# Nanobody replacements against a Curtobacterium PRC-barrel domain-containing protein

The surface covered by this nanobody ran from a group of strands, across a loop and a helix, to the C-terminal tail of its target, a PRC-barrel domain-containing protein from Curtobacterium. It offered two tryptophans, several small nonpolar side chains and scattered charges.

Target sequence: MQTSTAPAFRIRSTPVARSRGDLRVLDVRDDLSRVTRANGEIVGYVDRVDVAGGTAYRARRYVATERRFVELPNVWSADDAVDCLRWG

Starting nanobody: QVQLQESGGGLVQAGGSLRLSCAASGRTSSIYAMGWFRQAPGKEREFVATVIWIDGEIVYADFVKGRFTLSRDNAKNMVYLQMNSLKPEDTAVYYCGAKAFVPEGGPFPLETYWGQGTQVTVSS

The two are predicted to dock like this:
């Protein structure tokens, strides 16, 4: 009997998401996270970057009125970078 | 460092209005968010409304339901909270808050700054 087994795309496309306030943080690569609202709207991204003194993080906030991303200053933790994207 | 000064609190009857103001001073160019939180006796401080400085996006807590309006004046580093249709459960100390990058070389530490608070009392 043949059983059709599709790849477990739901597992791979189901994000290992965590919450920070009302934001969802999805690791899309080892060095890149996508930050969304609960409804899926993208707020920005967080990069991991190597700098003098160690590993830093920077947020890129999506500015919808300008249809572009704006980079924020580097910070020392990913949670701090997410916090720069929204407060609430 | 950043200093925050609230004003505009007071006693008001239910259904009334108040306008809170918060002025930021010091290293204000490093502020990336400002807003209002409140704390009623015996409760934890809770989010009311915030603005992200770079694009002016405003977020409100669900309980606000259109009764409060946050606004800002970028040139003066001010935020305001217009509170309408006030209810006795809005009675609290309202705190202005700001989040800022603290320039110390890079990457920058983040700090949260709070004002001393302003009392809002809504009588029935």
């Amino acid at each position: 009997m043949q059983t059709s087994t599709a790849p477990a795309f739901r597992i791979r496309s189901t994000p290992v998401a965590r919450s920070r306030g009302d934001l969802r943080v999805l690791d899309v690569r080892d060095d890149l996270s996508r930050v969304t609202r609960a409804n899926g709207e993208i707020v920005g991204y967080v990069d991991r970057v190597d700098v003098a003194g160690g590993t830093a993080y920077r947020a890129r906030r999506y500015v919808a009125t300008e249809r572009r991303f704006v980079e924020l200053p580097n910070v020392w933790s990913a949670d701090d970078a997410v916090d720069c994207l929204r407060w609430g | 460092q950043v200093q925050l000064q609230e004003s505009g609190g007071g006693l008001v009857q239910a259904g009334g209005s108040l306008r809170l103001s918060c002025a930021a001073s010091g290293r204000t160019s490093s502020i990336y968010a400002m807003g209002w939180f409140r704390q009623a006796p015996g409760k934890e401080r809770e989010f009311v409304a915030t603005v992200i400085w770079i694009d002016g996006e405003i977020v409100y807590a669900d309980f606000v339901k259109g009764r409060f309006t946050l606004s800002r004046d970028n040139a003066k580093n001010m935020v305001y909270l217009q509170m309408n249709s006030l209810k006795p459960e809005d009675t609290a100390v309202y705190y202005c808050g700001a989040k800022a990058f603290v320039p110390e070389g890079g990457p920058f530490p983040l700090e949260t700054y709070w004002g001393q608070g302003t009392q809002v009392t809504v009588s029935s």

All structures and outcomes here were computed, and none was verified by experiment.

At the start, binder residues from all three CDRs and the framework surrounded target Trp87. CDR2 gathered around target Arg61, while CDR3 lay along the target loop from Pro73 to Trp76. Each design was made from the best sequence so far, called the template, and every replacement was in the binder.

## Design 1

Lys99 to Tyr, Phe108 to Asp and Thr112 to Gln were together predicted to come out far behind the template. Binder Lys99 and Thr112 had rested against target Trp87, and binder Phe108 against target Pro73. Disturbing both patches may have been too costly, but no reliable complex emerged to show the new contacts.

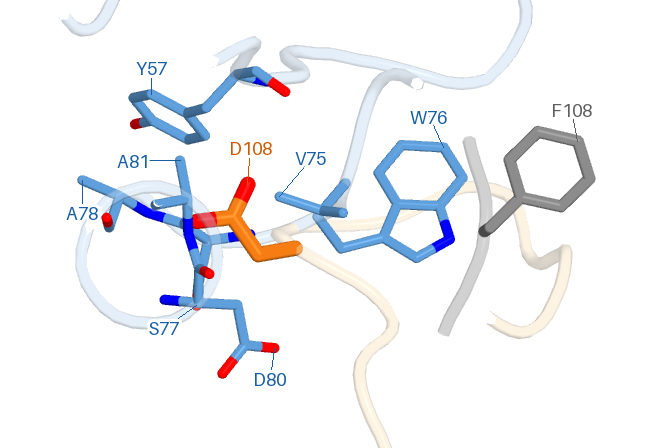
Phe108 to Asp, overlaid on the template's pose near target Val75, Trp76 and Asp80, with the old side chain gray, the new one orange and target residues blue. In every panel, a dashed line is a polar contact in that particular model; the text goes by what most predictions agree on, which may be fewer bonds.

## Design 2

The sequence containing Ile52 to Trp, Asp55 to Tyr and Phe101 to Val was predicted to bind far more loosely, and its placement was uncertain. Binder Ile52 had touched target Arg61, Leu85 and Arg86, Asp55 had paired with Arg61, and Phe101 had covered target Pro73, Val75 and Cys84. Crowding, lost charge or lost nonpolar surface could each have contributed.

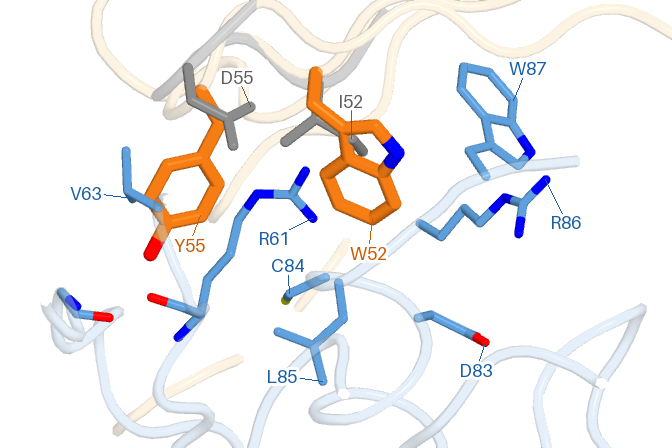
Ile52 to Trp and Asp55 to Tyr, overlaid on the template's pose near target Arg61, Val63 and Arg86.

## Design 3

The variant with Lys99 to Arg, Pro107 to Gly and Glu111 to Lys showed much poorer predicted binding. Binder Pro107 had nestled among target Val51, Ala56 and Asn74 through Trp76, Lys99 had met target Trp87, and Glu111 had no steady partner. Glycine may have loosened CDR3, but without a dependable structure the cause stayed open.

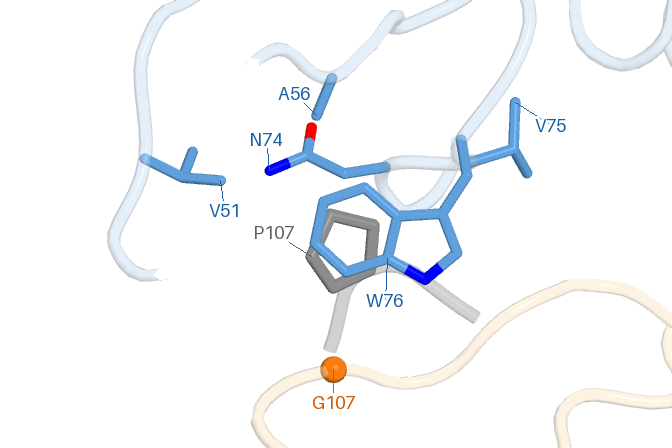
Pro107 to Gly beside target Val51, Ala56 and Trp76.

## Design 4

If tested, the combination of Ile54 to Gly, Gly97 to Ser and Gly106 to Leu was expected to trail the template badly. Binder Ile54 had leaned on target Val70, while the two glycines only grazed target Trp87 and Trp76, respectively. No clear binding mode remained, perhaps because a nonpolar contact was lost or the added side chains lacked room.

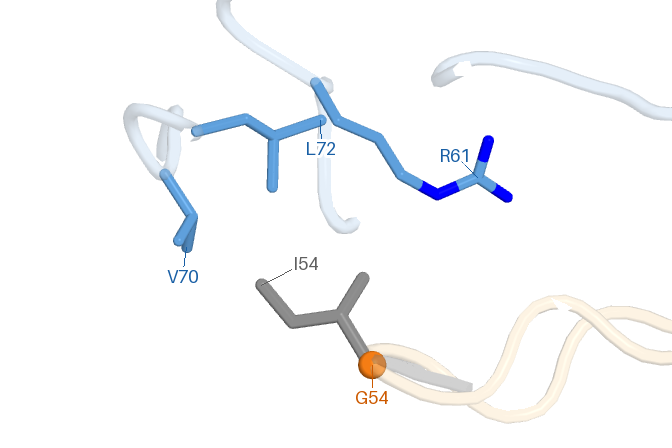
Ile54 to Gly, overlaid on the template's pose near target Arg61, Val70 and Leu72.

## Design 5

The sequence containing Asp55 to Lys bound far more loosely in the prediction. Binder Asp55 had formed a salt bridge with target Arg61 and touched Val63. The variant could not be placed reliably, but exchanging attraction for repulsion beside the arginine was the likely explanation.

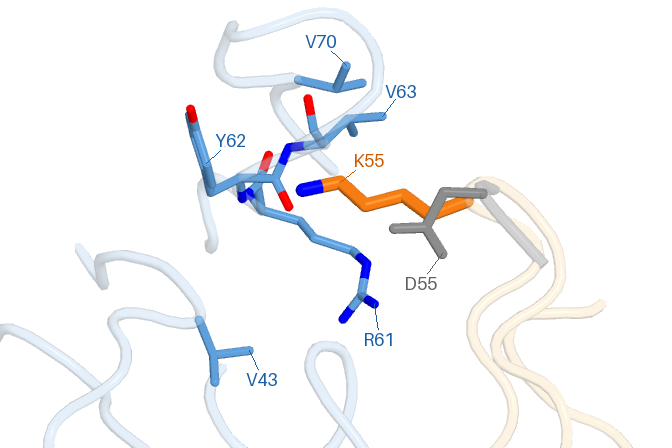
Asp55 to Lys, overlaid on the template's pose near target Arg61 and Val63.

## Design 6

The Thr50 to Trp variant showed much poorer computed binding and no trustworthy fit. Binder Thr50 had sat against target Trp87 and hydrogen-bonded to its backbone. The replacement removed that hydroxyl, and its large ring probably competed for the space the target's tryptophan needed.

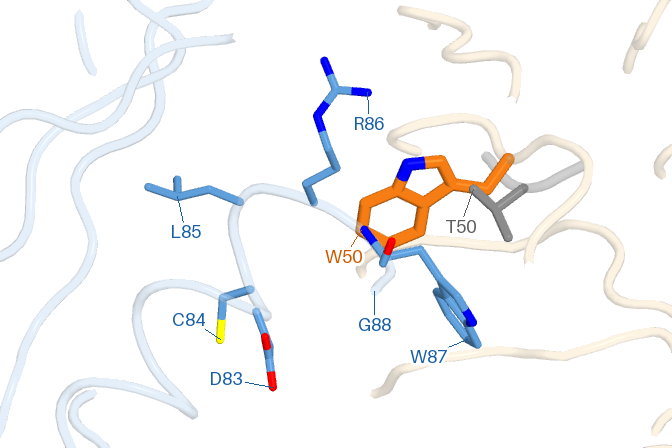
Thr50 to Trp beside target Arg86, Trp87 and Gly88.

## Design 7

Pro107 to Leu with Phe108 to Ser was predicted to finish behind the template. The original binder pair had held the target loop through side-chain contacts and backbone hydrogen bonds to Trp76 and Asn74. A change in CDR3 shape may have disturbed this pairing, although the new arrangement was too uncertain to tell.

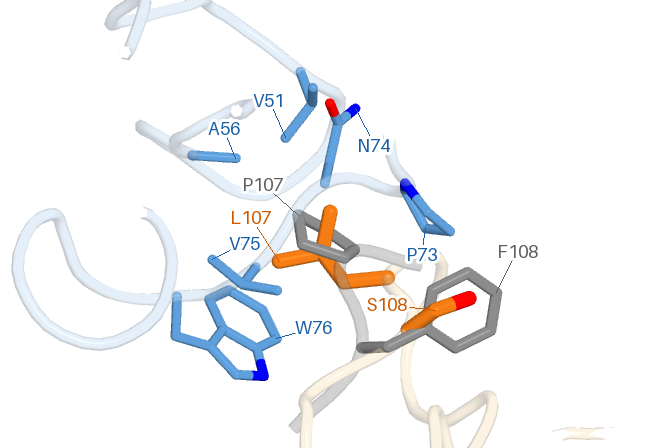
Pro107 to Leu and Phe108 to Ser along target Pro73 through Trp76.

## Design 8

The sequence containing Ala33 to Met and Ala98 to Tyr was modelled as binding far more loosely, with no settled position on the target. Binder Ala33 had contacted target Trp87, and Ala98 had just reached it. Larger side chains plausibly overfilled this pocket. The starting sequence remained the template.

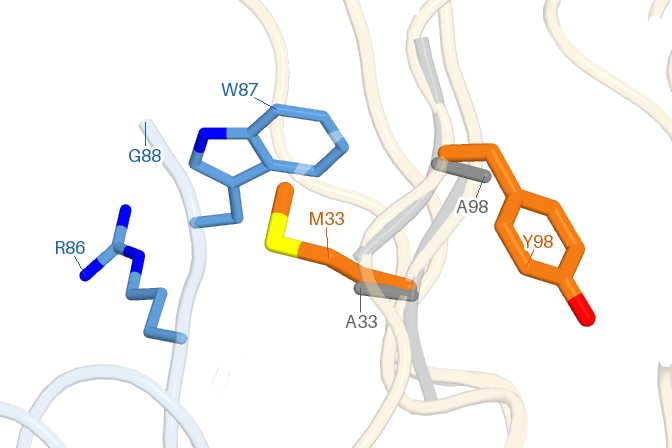
Ala33 to Met and Ala98 to Tyr, overlaid on the template's pose near target Arg86, Trp87 and Gly88.

## Design 9

The variant with Pro103 to Ala, Phe108 to Tyr and Pro109 to Ser showed much better predicted binding and became the template. Binder Tyr108 kept the contacts with target Pro73 and Asn74 and added a backbone-to-backbone hydrogen bond with Trp76. Neither proline had made steady contact, and of their successors only Ser109 brushed the target.

Elsewhere, binder Tyr32 gained contact with target Leu72 and a hydrogen bond to the Cys84 backbone, and the backbone of binder Leu110 bonded to target Asp80. Binder Asp55 and Trp114 lost touch with target Val63 and Trp87, respectively. Removing the prolines may have let CDR3 align better, though no replacement was isolated.

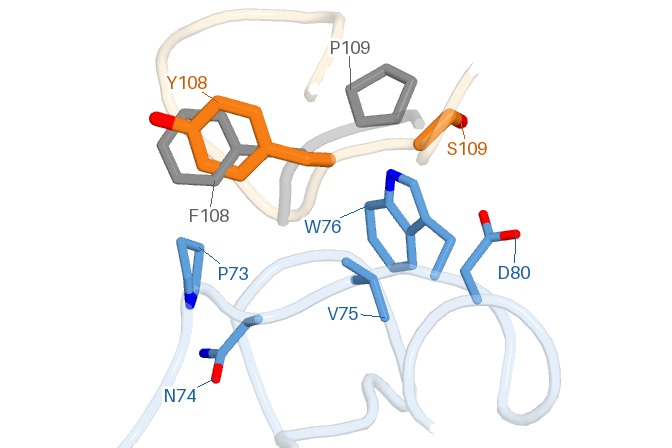
Phe108 to Tyr and Pro109 to Ser beside target Pro73, Asn74, Trp76 and Asp80.

## Design 10

Ile52 to Gln, Lys99 to Arg and Tyr108 to Thr were expected to come out level with the template, which was kept. Binder Gln52 still met target Arg61 and added a hydrogen bond to the Cys84 backbone, while Arg99 lacked the salt bridge that the template's lysine made with target Asp83. Binder Thr108 lost target Pro73 but retained both backbone bonds, suggesting that these needed no aromatic ring. Gains and losses may have cancelled.

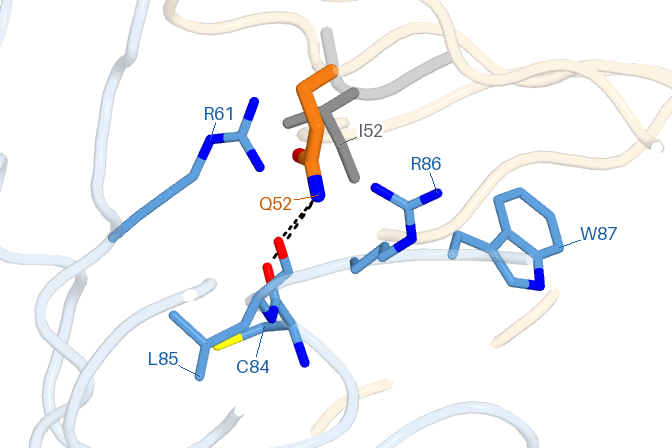
Ile52 to Gln beside target Arg61 and Cys84.

## Design 11

The sequence containing Glu57 to Leu, Tyr108 to Pro and Thr112 to Val was predicted to bind much more loosely and gave no credible complex. Leucine could not reproduce the salt bridge from binder Glu57 to target Arg61, and proline lacked the amide hydrogen for backbone pairing with the target loop. Either could explain the loss, as might the subtler change at binder position 112 beside target Trp87.

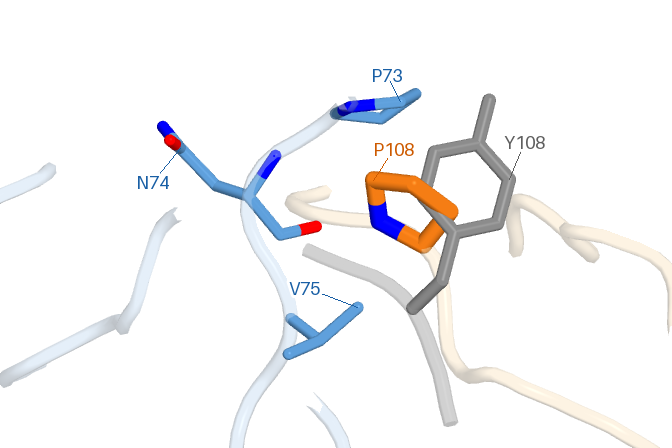
Tyr108 to Pro beside target Pro73, Asn74 and Val75.

## Design 12

The variant with Lys99 to Arg and Pro107 to Tyr showed better modelled binding and was carried forward. Binder Arg99 kept the contact with target Trp87 and the salt bridge to Asp83, and now also lay against Asp83 and bonded to its backbone. Binder Tyr107 covered most of the proline's patch but lost target Val75 and the hydrogen bond to Trp76, which bonded to the backbone of binder Glu104 instead. Arginine's extra donors may have helped, although it had made no such bonds in design 10.

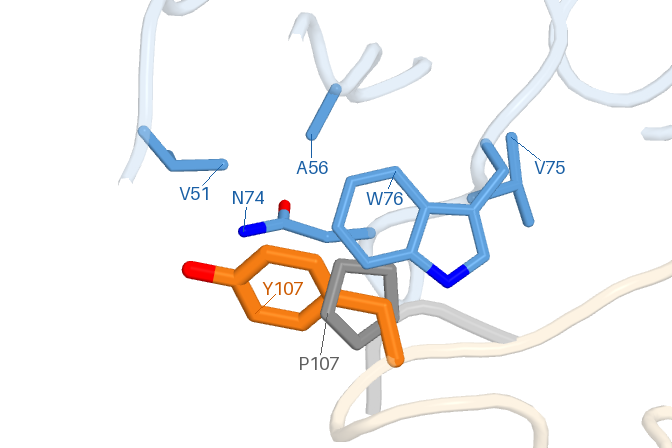
Pro107 to Tyr beside target Val51, Ala56, Asn74 and Trp76.

## Design 13

Tyr32 to His was predicted to come out ahead of the template and was adopted. Both binder side chains touched target Leu72 and Cys84 and hydrogen-bonded to the Cys84 backbone. The smaller ring may have fitted more comfortably, but the contacts did not explain the gain.

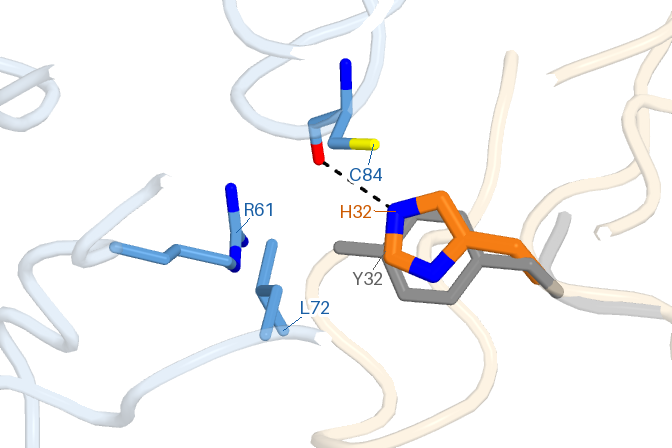
Tyr32 to His beside target Arg61, Leu72 and Cys84.

## Design 14

The sequence containing Gly35 to Pro was computed to bind far more loosely. Either residue only skimmed target Trp87, yet binder Ala33 lost its contact with that tryptophan, binder Val59 left target Arg86, and binder Arg99 lost its bond to the target Asp83 backbone. Proline probably distorted the strand supporting the pocket.

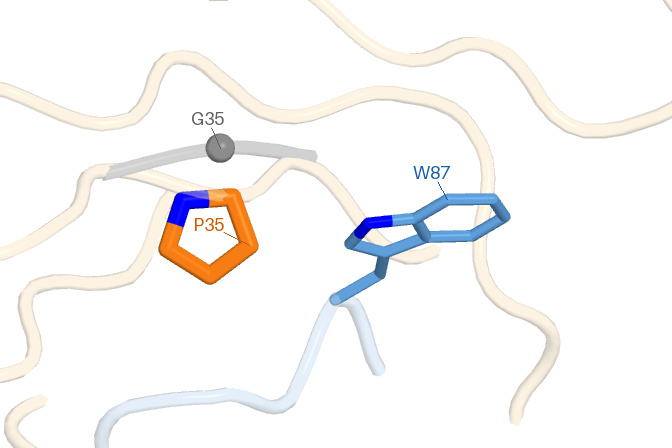
Gly35 to Pro beside target Trp87.

## Design 15

The Glu104 to Arg variant showed essentially unchanged predicted binding and was not retained. Both binder residues lay against target Trp76 and hydrogen-bonded to it through their own backbone, which probably explained why the charge mattered so little.

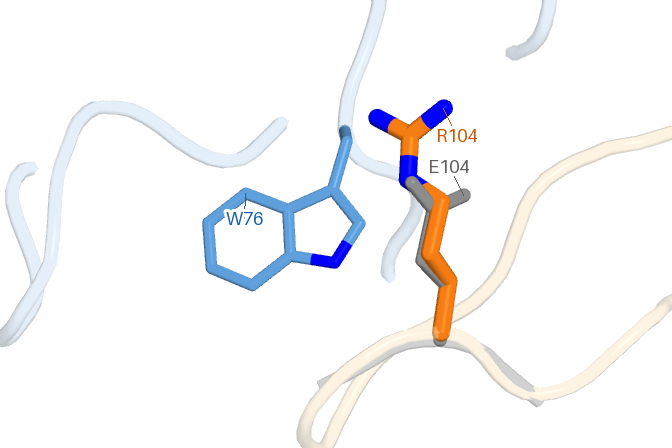
Glu104 to Arg beside target Trp76.

## Design 16

His32 to Tyr, Tyr107 to Phe and Ser109 to Pro were together expected to fall far behind the template. Binder positions 32 and 107 kept their partners, and position 109 stayed marginal. However, binder Glu104 let go of target Trp76, and binder Arg99 lost its bond to the target Asp83 backbone. The restored proline may have constrained CDR3, adding to the cost of undoing design 13.

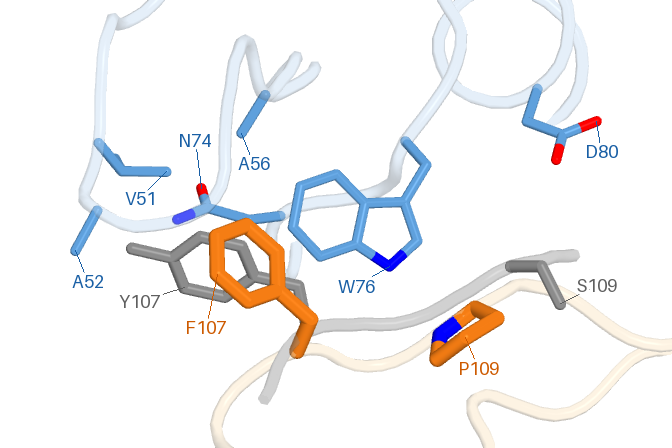
Tyr107 to Phe and Ser109 to Pro beside target Val51, Trp76 and Asp80.

## Design 17

The sequence containing Thr50 to Val, Arg99 to Gly and Leu110 to Tyr bound more loosely in the model. Binder Tyr110 kept the leucine's helix contacts and added packing and a hydrogen bond with target Trp87. However, binder Val50 could not bond to the Trp87 backbone, Gly99 gave up target Asp83, and His32 lost target Leu72 and Cys84. These losses apparently outweighed the gains, which included new framework contacts.

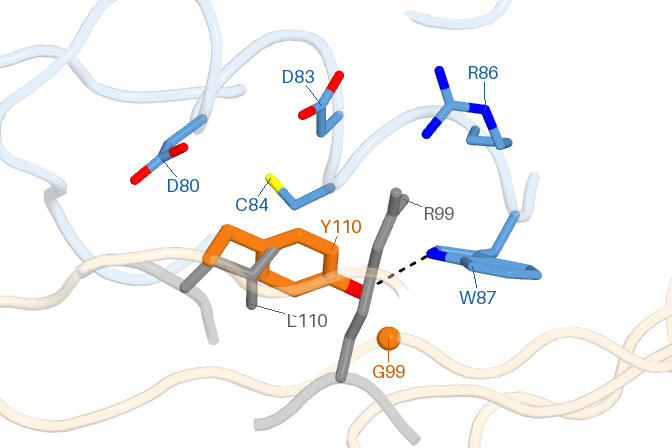
Leu110 to Tyr and Arg99 to Gly beside target Asp80, Asp83, Cys84 and Trp87.

## Design 18

The variant with His32 to Asn and Tyr107 to Gly showed about the same predicted binding, so the template stood. Binder Asn32 lost target Leu72 but preserved both interactions with Cys84. Binder Gly107 surrendered most of the tyrosine's contacts, while binder Ile52 gained target Arg86. A large side chain at position 107 therefore seemed dispensable in this setting.

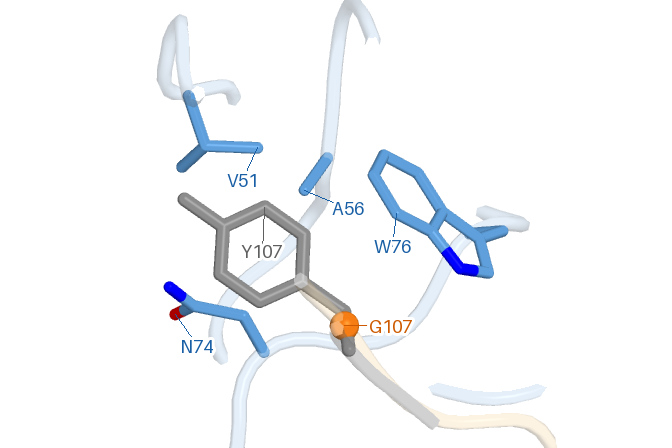
Tyr107 to Gly beside target Val51, Ala56, Asn74 and Trp76.

## The final template and what the target favored

Design 13 was the best overall, with far better predicted binding than the start. It carried Tyr32 to His, Lys99 to Arg, Pro103 to Ala, Pro107 to Tyr, Phe108 to Tyr and Pro109 to Ser, and its interface was modelled with confidence.

Final nanobody: QVQLQESGGGLVQAGGSLRLSCAASGRTSSIHAMGWFRQAPGKEREFVATVIWIDGEIVYADFVKGRFTLSRDNAKNMVYLQMNSLKPEDTAVYYCGARAFVAEGGYYSLETYWGQGTQVTVSS

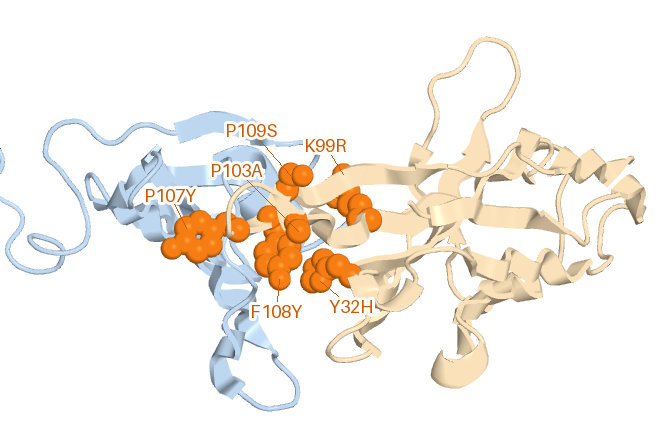
The whole final complex, with the target pale blue, the binder pale orange and side chains that differ from the start as orange spheres.

The predictions favored an uncrowded pocket for target Trp87, lined by small binder residues Ala33 and Gly35, a hydrogen-bonding Thr50, and Phe37, Thr112 and Trp114. They also favored complementary charges, with binder Asp55 and Glu57 facing target Arg61 and binder Arg99 facing target Asp83. At binder position 32, a compact hydrogen-bonding residue such as histidine suited the target Cys84 backbone, while nonpolar binder Phe101 and Leu110 covered the adjoining loop and helix.

Along target Asn74 to Trp76, the predictions appeared to favor backbone pairing over particular side chains, since binder positions 104, 107 and 108 each tolerated substantial change in some setting. They disfavored a positive charge at binder position 55, tryptophan at 50 and proline at 35. Less certainly, because these came in combinations, they also disfavored bulk at 33 and 98 and proline at 108 or 109.